Side-chain swaps in a nanobody against a transport-associated protein

The target was a transport-associated protein from Pseudomonadota: MQTRYKLFTFSILLMSILTLSGCENYAEKTHESWVTPPPGAVYDDSTIFARITQAVQSDPVLQGAKVEIKVNDGNVVLSGTVNNEDQLTRVNMHTWIVDGVKKVDNQIVKK

The starting nanobody, numbered sequentially along its chain, was: EVQLVESGGGLVQPGRSLTLSCAASGFTSSSYLMGWYRQAPGKQRELVAAIFGDLAIYADSVKGRFTISRDNAKNSIYLQMNSLRPEDTALYYCARLSDRVTYDDDIYWGQGTQVTVSS

Structure prediction before any mutation:
Amino acid sequence: MQTRYKLFTFSILLMSILTLSGCENYAEKTHESWVTPPPGAVYDDSTIFARITQAVQSDPVLQGAKVEIKVNDGNVVLSGTVNNEDQLTRVNMHTWIVDGVKKVDNQIVKK
Amino acid sequence: EVQLVESGGGLVQPGRSLTLSCAASGFTSSSYLMGWYRQAPGKQRELVAAIFGDLAIYADSVKGRFTISRDNAKNSIYLQMNSLRPEDTALYYCARLSDRVTYDDDIYWGQGTQVTVSS
Repeated sequence: MQTRYKLFTFSILLMSILTLSGCENYAEKTHESWVTPPPGAVYDDSTIFARITQAVQSDPVLQGAKVEIKVNDGNVVLSGTVNNEDQLTRVNMHTWIVDGVKKVDNQIVKK
Repeated sequence: EVQLVESGGGLVQPGRSLTLSCAASGFTSSSYLMGWYRQAPGKQRELVAAIFGDLAIYADSVKGRFTISRDNAKNSIYLQMNSLRPEDTALYYCARLSDRVTYDDDIYWGQGTQVTVSS
């Protein structure tokens, strides 16, 4: 199946350098957009956990919220309680923005 | 198809301002968590700011200097960068992160726009 990599060498000379991204022949489930992802580390689970924890603890709007965080292979489960919709939205935002997060299962209960 | 196109980068002196723009196509940007990330040479990519609805969050290093905003009519998000410092030098990326309505959790990135702050 390496043929599609070589197929572009002849006609798209300007794009030959871009083929180094390593994902273009089978675009992800969604589409064939070939924008090369920026280089960056996917954080491991312990770093994801620490980053979410720090973000939640540092947000003054989240005072009084009780958030439990579990991370496995970039899948985050959030549980606990919040007092209002703003807190719920902010916990969700702090979680999704962390590099390496693939999915978020938000089980937080609003009191 | 989903596309994100950043613009507005450039070379500026310390203390000056720039506005970055991210034009979205193939989706409605107001339905998603959208963000600006940056990566300096030799460093890991880091969040700069994110916006969902009326809520915005910022990295500590840019609070008070940068403002993220959205123009729904232009399907675009912006990053106003004031009081720029040499340590703000980086390639800045727009990202579409997540959507709770459709449960689409794919992340889409633009190609980036370079910001260089130097004397």

Every structure and every effect on binding described here was computed by a predictive model rather than measured.

Step 1. The binder received threonine in place of Ile57, glutamate in place of Ser98 and leucine in place of Arg100. Ile57 had rested against target Met93, His94 and Ile97, and Ser98 against Trp96, while Arg100 had no lasting contact. Binding-wise, the variant was predicted to be severely impaired, so the starting design remained the template for further swaps. The variant could not be placed reliably on the target, perhaps partly because threonine offered a largely nonpolar patch less hydrocarbon.

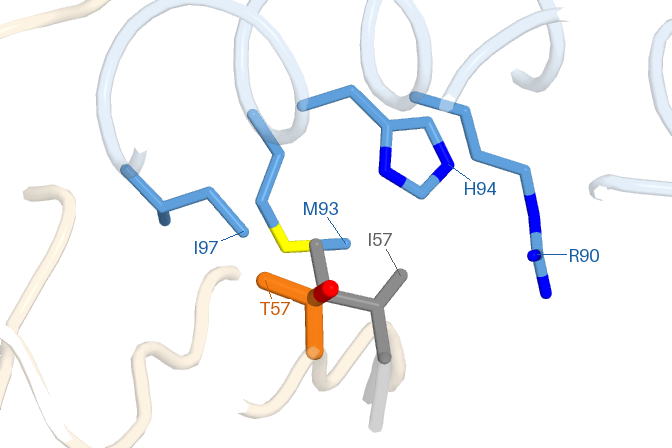
Threonine in place of Ile57 near target Arg90, Met93, His94 and Ile97, with the old side chain gray, the new one orange and target residues blue. In every panel, a dashed line is a polar contact in that particular model; the description keeps to bonds found in a majority of the models.

Step 2. The swaps were arginine in place of Ala50, isoleucine in place of Phe52, isoleucine in place of Asp106 and aspartate in place of Tyr108. Ala50 had grazed target Met93 and Ile97, Phe52 had covered Thr89 and Met93, and the others had no regular partner. As modelled, the variant probably bound far less strongly, and it was dropped. No trustworthy arrangement emerged, though a long, charged arginine may have suited that nonpolar spot poorly.

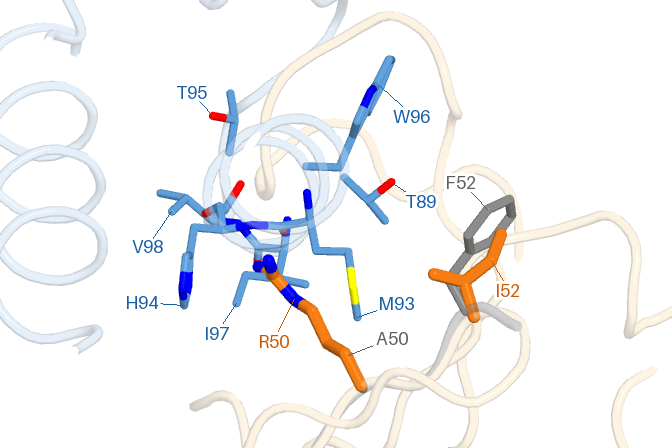
Isoleucine in place of Phe52 and arginine in place of Ala50, overlaid on the template's pose near target Thr89, Met93, Trp96 and Ile97.

Step 3. Alanine went in place of Tyr108, a CDR3 residue without consistent target contact. The predicted interface bound about as well as before, and the template stayed. Ala108 also found no partner, although the binder shifted and its Arg45 reached target Gly40. The ring seemed dispensable here.

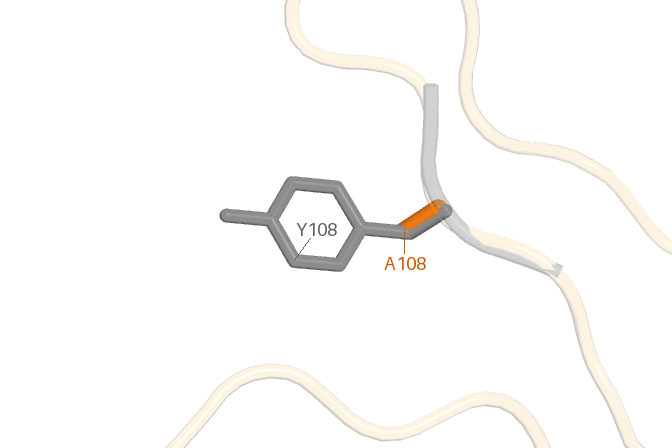
Alanine in place of Tyr108, with the template overlaid on the new pose and no target residue close enough to draw.

Step 4. The binder took tyrosine in place of Leu33, valine in place of Phe52, and arginine in place of both Ser98 and Tyr108. Leu33 had touched target Met93 and Trp96, Phe52 had met Thr89 and Met93, and Ser98 had met Trp96. The computed interface was plausibly less stable, and the swaps were discarded. The binder's position was too uncertain for contacts to explain why.

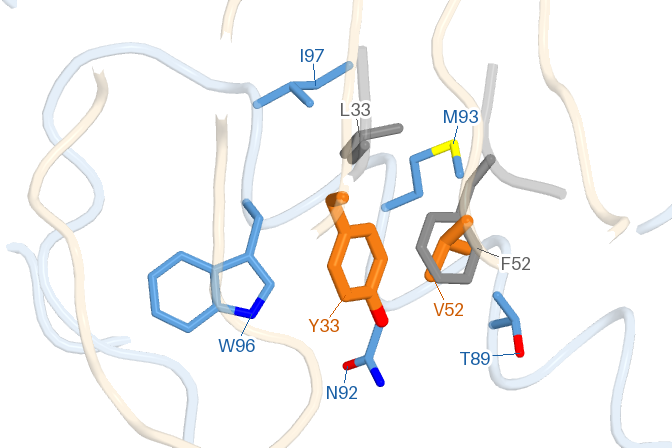
Tyrosine in place of Leu33 and valine in place of Phe52, near target Thr89, Met93 and Trp96.

Step 5. Lysine went in place of Leu55, which had leaned from CDR2 onto target Thr89. In the prediction, this appeared to impair binding greatly, and leucine stayed. No dependable complex was found. Presumably this site favored a nonpolar side chain over a positive charge near target Arg90.

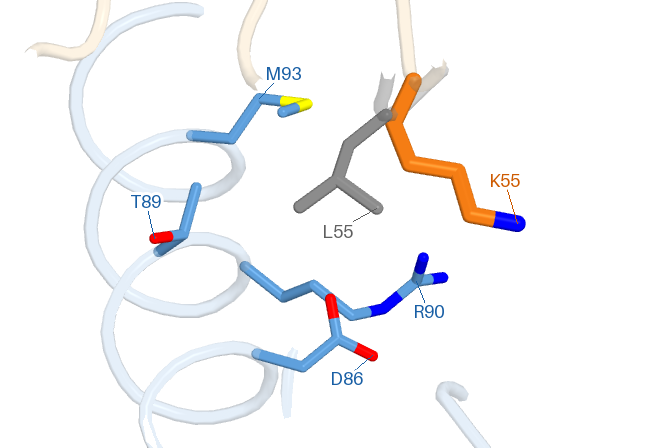
Lysine in place of Leu55, near target Asp86, Thr89, Arg90 and Met93.

Step 6. This step put proline in place of both Phe52 and Ser98, threonine in place of Ala56 and methionine in place of Ile57. Ala56 had brushed target Arg90 and Met93, while the other three together had covered Thr89, Met93, His94, Trp96 and Ile97. Predicted binding was badly impaired, and the template held. With no credible placement on the target, the loss could not be traced to any one swap.

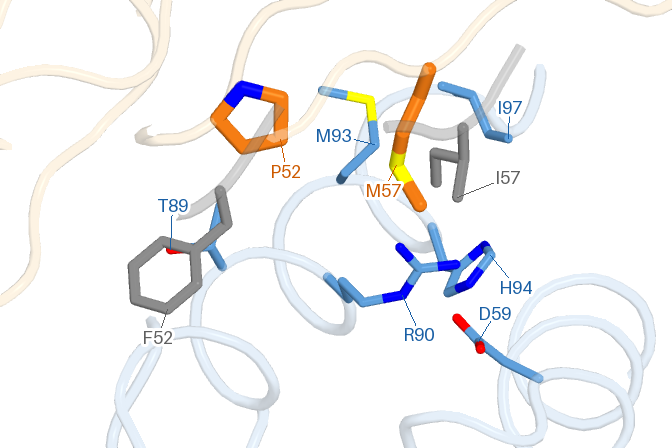
Methionine in place of Ile57 and proline in place of Phe52, near target Thr89, Met93, His94 and Ile97.

Step 7. Isoleucine went in place of Leu55, the neighbor of target Thr89. As modelled, the variant probably bound more strongly, and it became the template. The binder shifted, and Ile55 lay against target Asp86, Thr89, Arg90 and Met93. Branching closer to the backbone likely let this equally nonpolar side chain fit across successive helical turns.

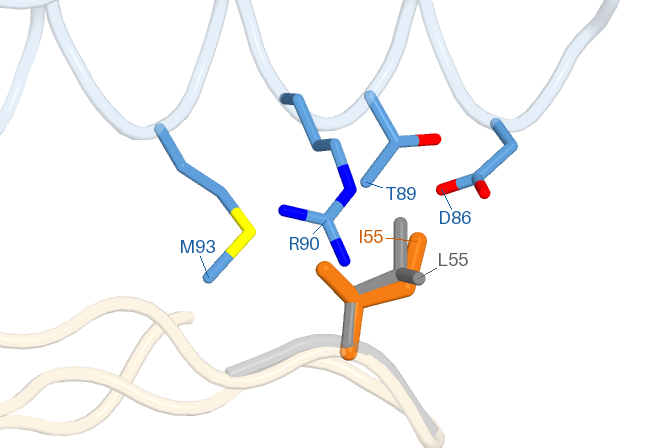
Isoleucine in place of Leu55, with the earlier binder overlaid on the new pose near target Asp86, Thr89, Arg90 and Met93.

Step 8. The swaps were threonine in place of Leu33, methionine in place of Phe52, tyrosine in place of Arg100 and asparagine in place of Tyr108. In this template, Leu33 touched target Met93 and Trp96, Phe52 touched Met93, Tyr108 reached Trp34, and Arg100 remained unengaged. The interface was predicted to bind far worse, and the variant was set aside. Its geometry was unreliable, but reduced nonpolar cover over target Met93 and Trp96 may have contributed.

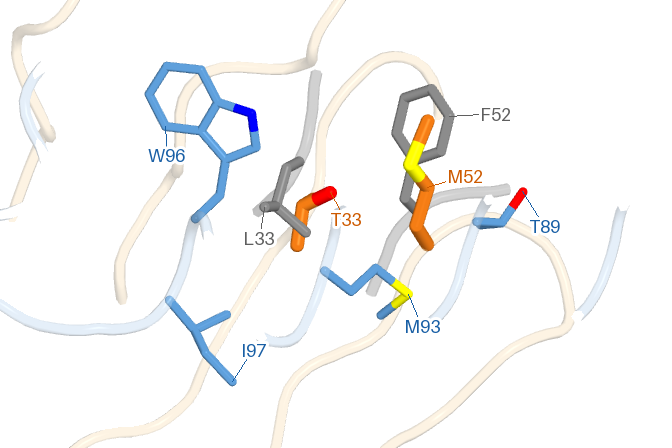
Threonine in place of Leu33 and methionine in place of Phe52, near target Thr89, Met93, Trp96 and Ile97.

Step 9. Tyrosine went in place of Arg100, still without a partner in CDR3. The computed interface was plausibly more stable, and the swap joined the template. Tyr100 lay against target Asn92 and Trp96 and hydrogen-bonded to the backbone of Met93. Its ring and hydroxyl apparently supplied a fit that flexible arginine had not, a benefit presumably masked by the other swaps in step 8.

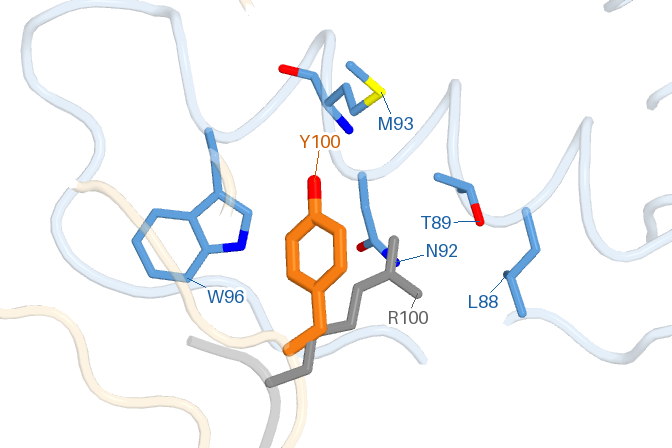
Tyrosine in place of Arg100, near target Asn92, Met93 and Trp96.

Step 10. The binder received aspartate in place of Phe52, methionine in place of Ile57 and proline in place of Ser98. Phe52 had touched target Met93, Ile57 had spanned Met93, His94 and Ile97, and Ser98 had met Trp96. Together the swaps appeared to improve predicted binding, and all were carried forward. Asp52 touched target Thr89 and Met93, Met57 traded Ile97 for Arg90, and Pro98 kept Trp96. As the binder moved, its Leu47 and Leu97 also reached target Trp96. This packing may have outweighed the costs: binder Tyr37 and Arg45 lost hydrogen bonds to the target backbone, and target Asp99 lost its salt bridge with Arg45 while gaining a like-charged neighbor, binder Glu46. Since step 6 also included Met57 and Pro98, its loss may have come from Pro52, Thr56 or the older template.

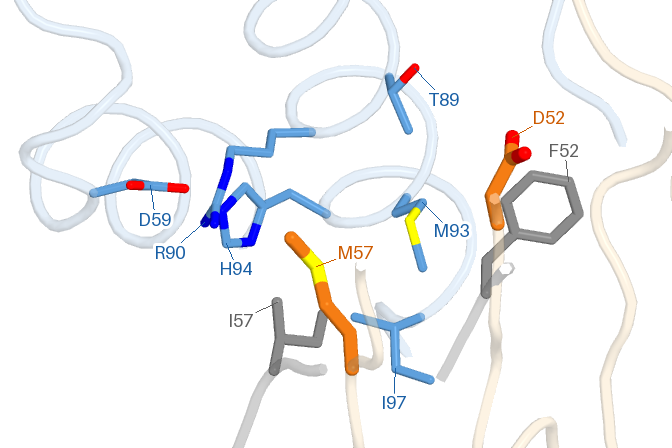
Methionine in place of Ile57 and aspartate in place of Phe52, near target Thr89, Arg90, Met93 and His94.

Step 11. Phenylalanine went in place of Leu33, the CDR1 residue on target Met93 and Trp96. Binding-wise, the variant was predicted to be essentially unchanged, and the template kept leucine. Despite a shift of the binder, the ring touched the same residues, suggesting that either nonpolar side chain served.

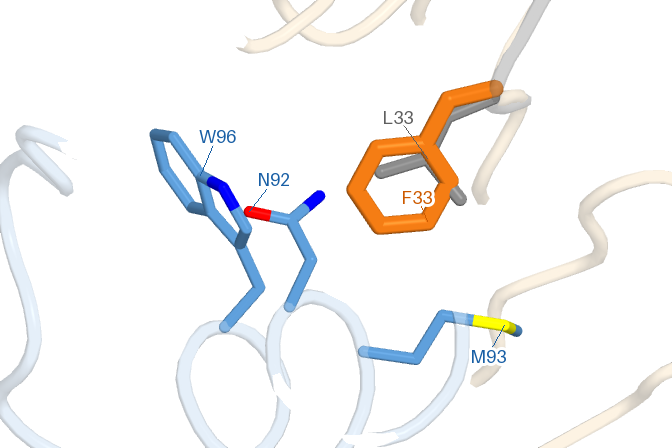
Phenylalanine in place of Leu33, with the earlier binder overlaid on the new pose near target Asn92, Met93 and Trp96.

Step 12. The swaps were valine in place of Ser29, asparagine in place of Tyr32, phenylalanine in place of Leu33 and alanine in place of Tyr103. Only Leu33 had consistently touched the target, at Met93 and Trp96. By computation, the variant probably bound more strongly, and it became the template. Phe33 kept those partners and the others gained none, so the contacts left the improvement unexplained.

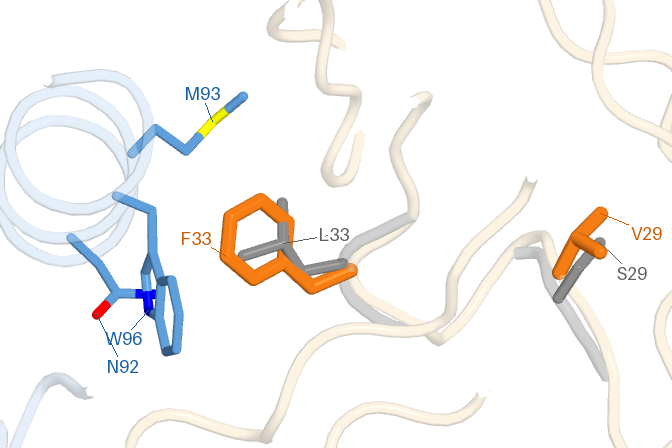
Phenylalanine in place of Leu33 and valine in place of Ser29, with the earlier binder overlaid on the new pose near target Asn92, Met93 and Trp96.

Step 13. The binder took methionine in place of Ile55, valine in place of Ala56, tryptophan in place of Leu97 and histidine in place of Tyr100. Ile55 had covered target Thr89, Arg90 and Met93, Ala56 had grazed Met93, and Leu97 had touched Trp96. Tyr100 by now hydrogen-bonded to target Glu85 and rested on Leu88 and Asn106. The modelled interface bound far worse, and the template stayed. In a shifted arrangement, Met55 added target Asp86, Val56's backbone hydrogen-bonded to Arg90, and Trp97 added Ile97 and a hydrogen bond to Trp96's backbone. Binder Arg45 regained its salt bridge. However, His100 only skimmed target Asn106, and binder Leu47 left Trp96, losses that perhaps outweighed those gains.

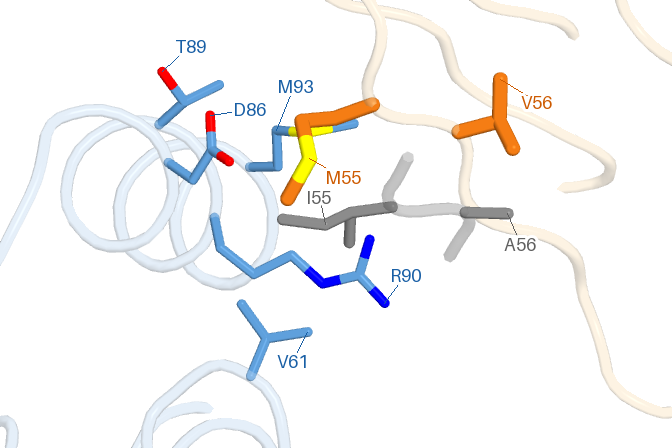
Methionine in place of Ile55 and valine in place of Ala56, near target Asp86, Thr89, Arg90 and Met93.

Step 14. This step put glutamine in place of Ile55, tryptophan in place of Met57 and leucine in place of Tyr108. The first two had together covered target Thr89, Arg90, Met93 and His94, while Tyr108 was unengaged. The predicted interface was plausibly far less stable, and nothing was kept. Gln55 lost target Thr89, Trp57 touched only Ile97, and binder Asp52 slid off Met93, although Tyr100 added packing against Glu85. Polarity and bulk together likely disturbed CDR2's fit along the helix.

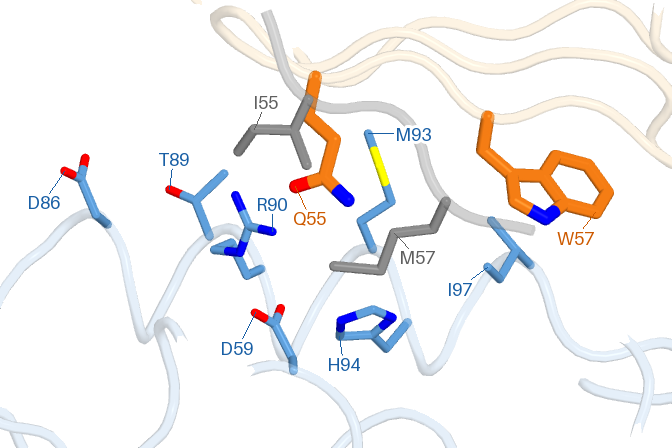
Glutamine in place of Ile55 and tryptophan in place of Met57, near target Thr89, Arg90, Met93, His94 and Ile97.

Step 15. The swaps were serine in place of Ala59, valine in place of Pro98 and histidine in place of Tyr100. Ala59 had brushed target Ile97, Pro98 had touched Trp96, and Tyr100 had engaged Glu85, Leu88 and Asn106. The combination appeared to impair computed binding and was dropped. The binder shifted, and Ser59 still brushed target Ile97, but Val98 and His100 held no lasting contacts, suggesting that CDR3 had loosened.

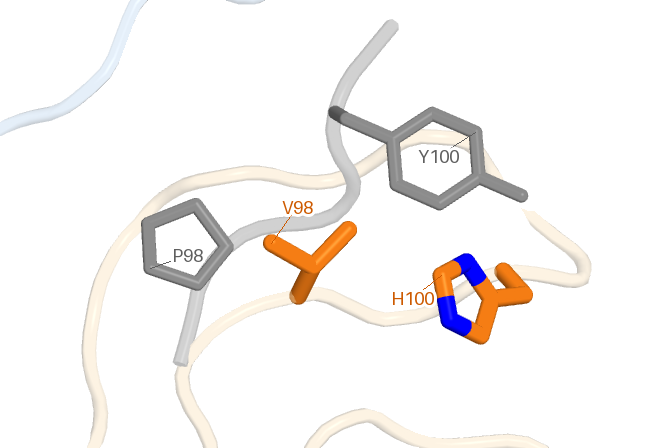
Histidine in place of Tyr100 and valine in place of Pro98, with the template overlaid on the new pose and no target residue close enough to draw.

Step 16. The binder received isoleucine in place of Ala59, tyrosine in place of Leu97 and glutamate in place of Ile107. Ala59 had grazed target Ile97, and the other two had pressed against Trp96. Predicted binding was heavily impaired, and the template stood. Tyr97 kept target Trp96 as the binder moved, but Ile59 and Glu107 had no stable partners and Leu47 lost Trp96. Stripping nonpolar neighbors from that ring was a likely cause.

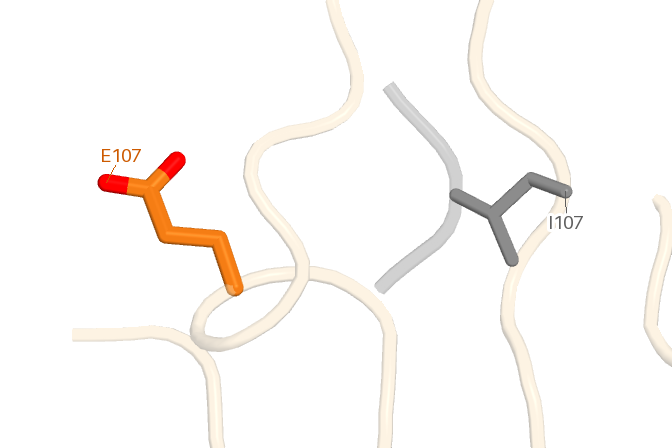
Glutamate in place of Ile107, with the template overlaid on the new pose and no target residue close enough to draw.

The best design came from step 12 and had a confidently modelled interface, predicted to bind far better than the start. It carried Val29, Asn32, Phe33, Asp52, Ile55, Met57, Pro98, Tyr100 and Ala103: EVQLVESGGGLVQPGRSLTLSCAASGFTVSSNFMGWYRQAPGKQRELVAAIDGDIAMYADSVKGRFTISRDNAKNSIYLQMNSLRPEDTALYYCARLPDYVTADDDIYWGQGTQVTVSS

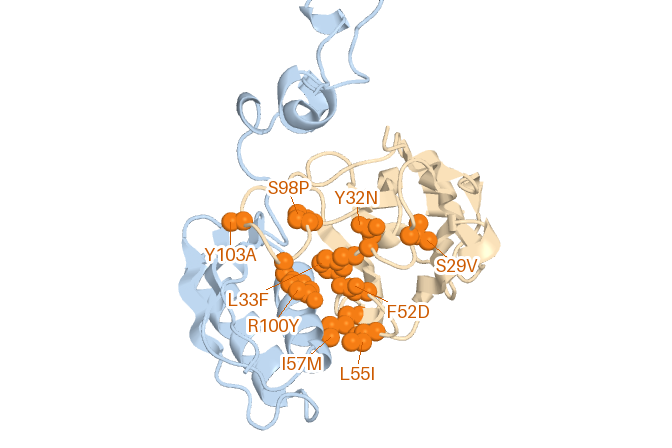
The whole final complex, with the target pale blue, the binder pale orange and side chains that differ from the start as orange spheres.

The predictions favored mostly nonpolar cover over the target helix bearing Met93 and Trp96. Binder position 33 bridged those residues with leucine or phenylalanine, while binder Leu47, Leu97, Pro98 and Ile107 gathered around the tryptophan. In CDR2, branched Ile55 and flexible Met57 covered target Thr89, Arg90, Met93 and His94, with a short aspartate accepted at binder position 52. Position 100 favored tyrosine, which could both pack and hydrogen-bond. Only Ile55 and Tyr100 improved predicted binding as single swaps.

The clearest thing to avoid was lysine at binder position 55. Less certainly, because they came with other swaps, the predictions disfavored threonine at 33, glutamine at 55, threonine or tryptophan at 57, histidine at 100 and glutamate at 107.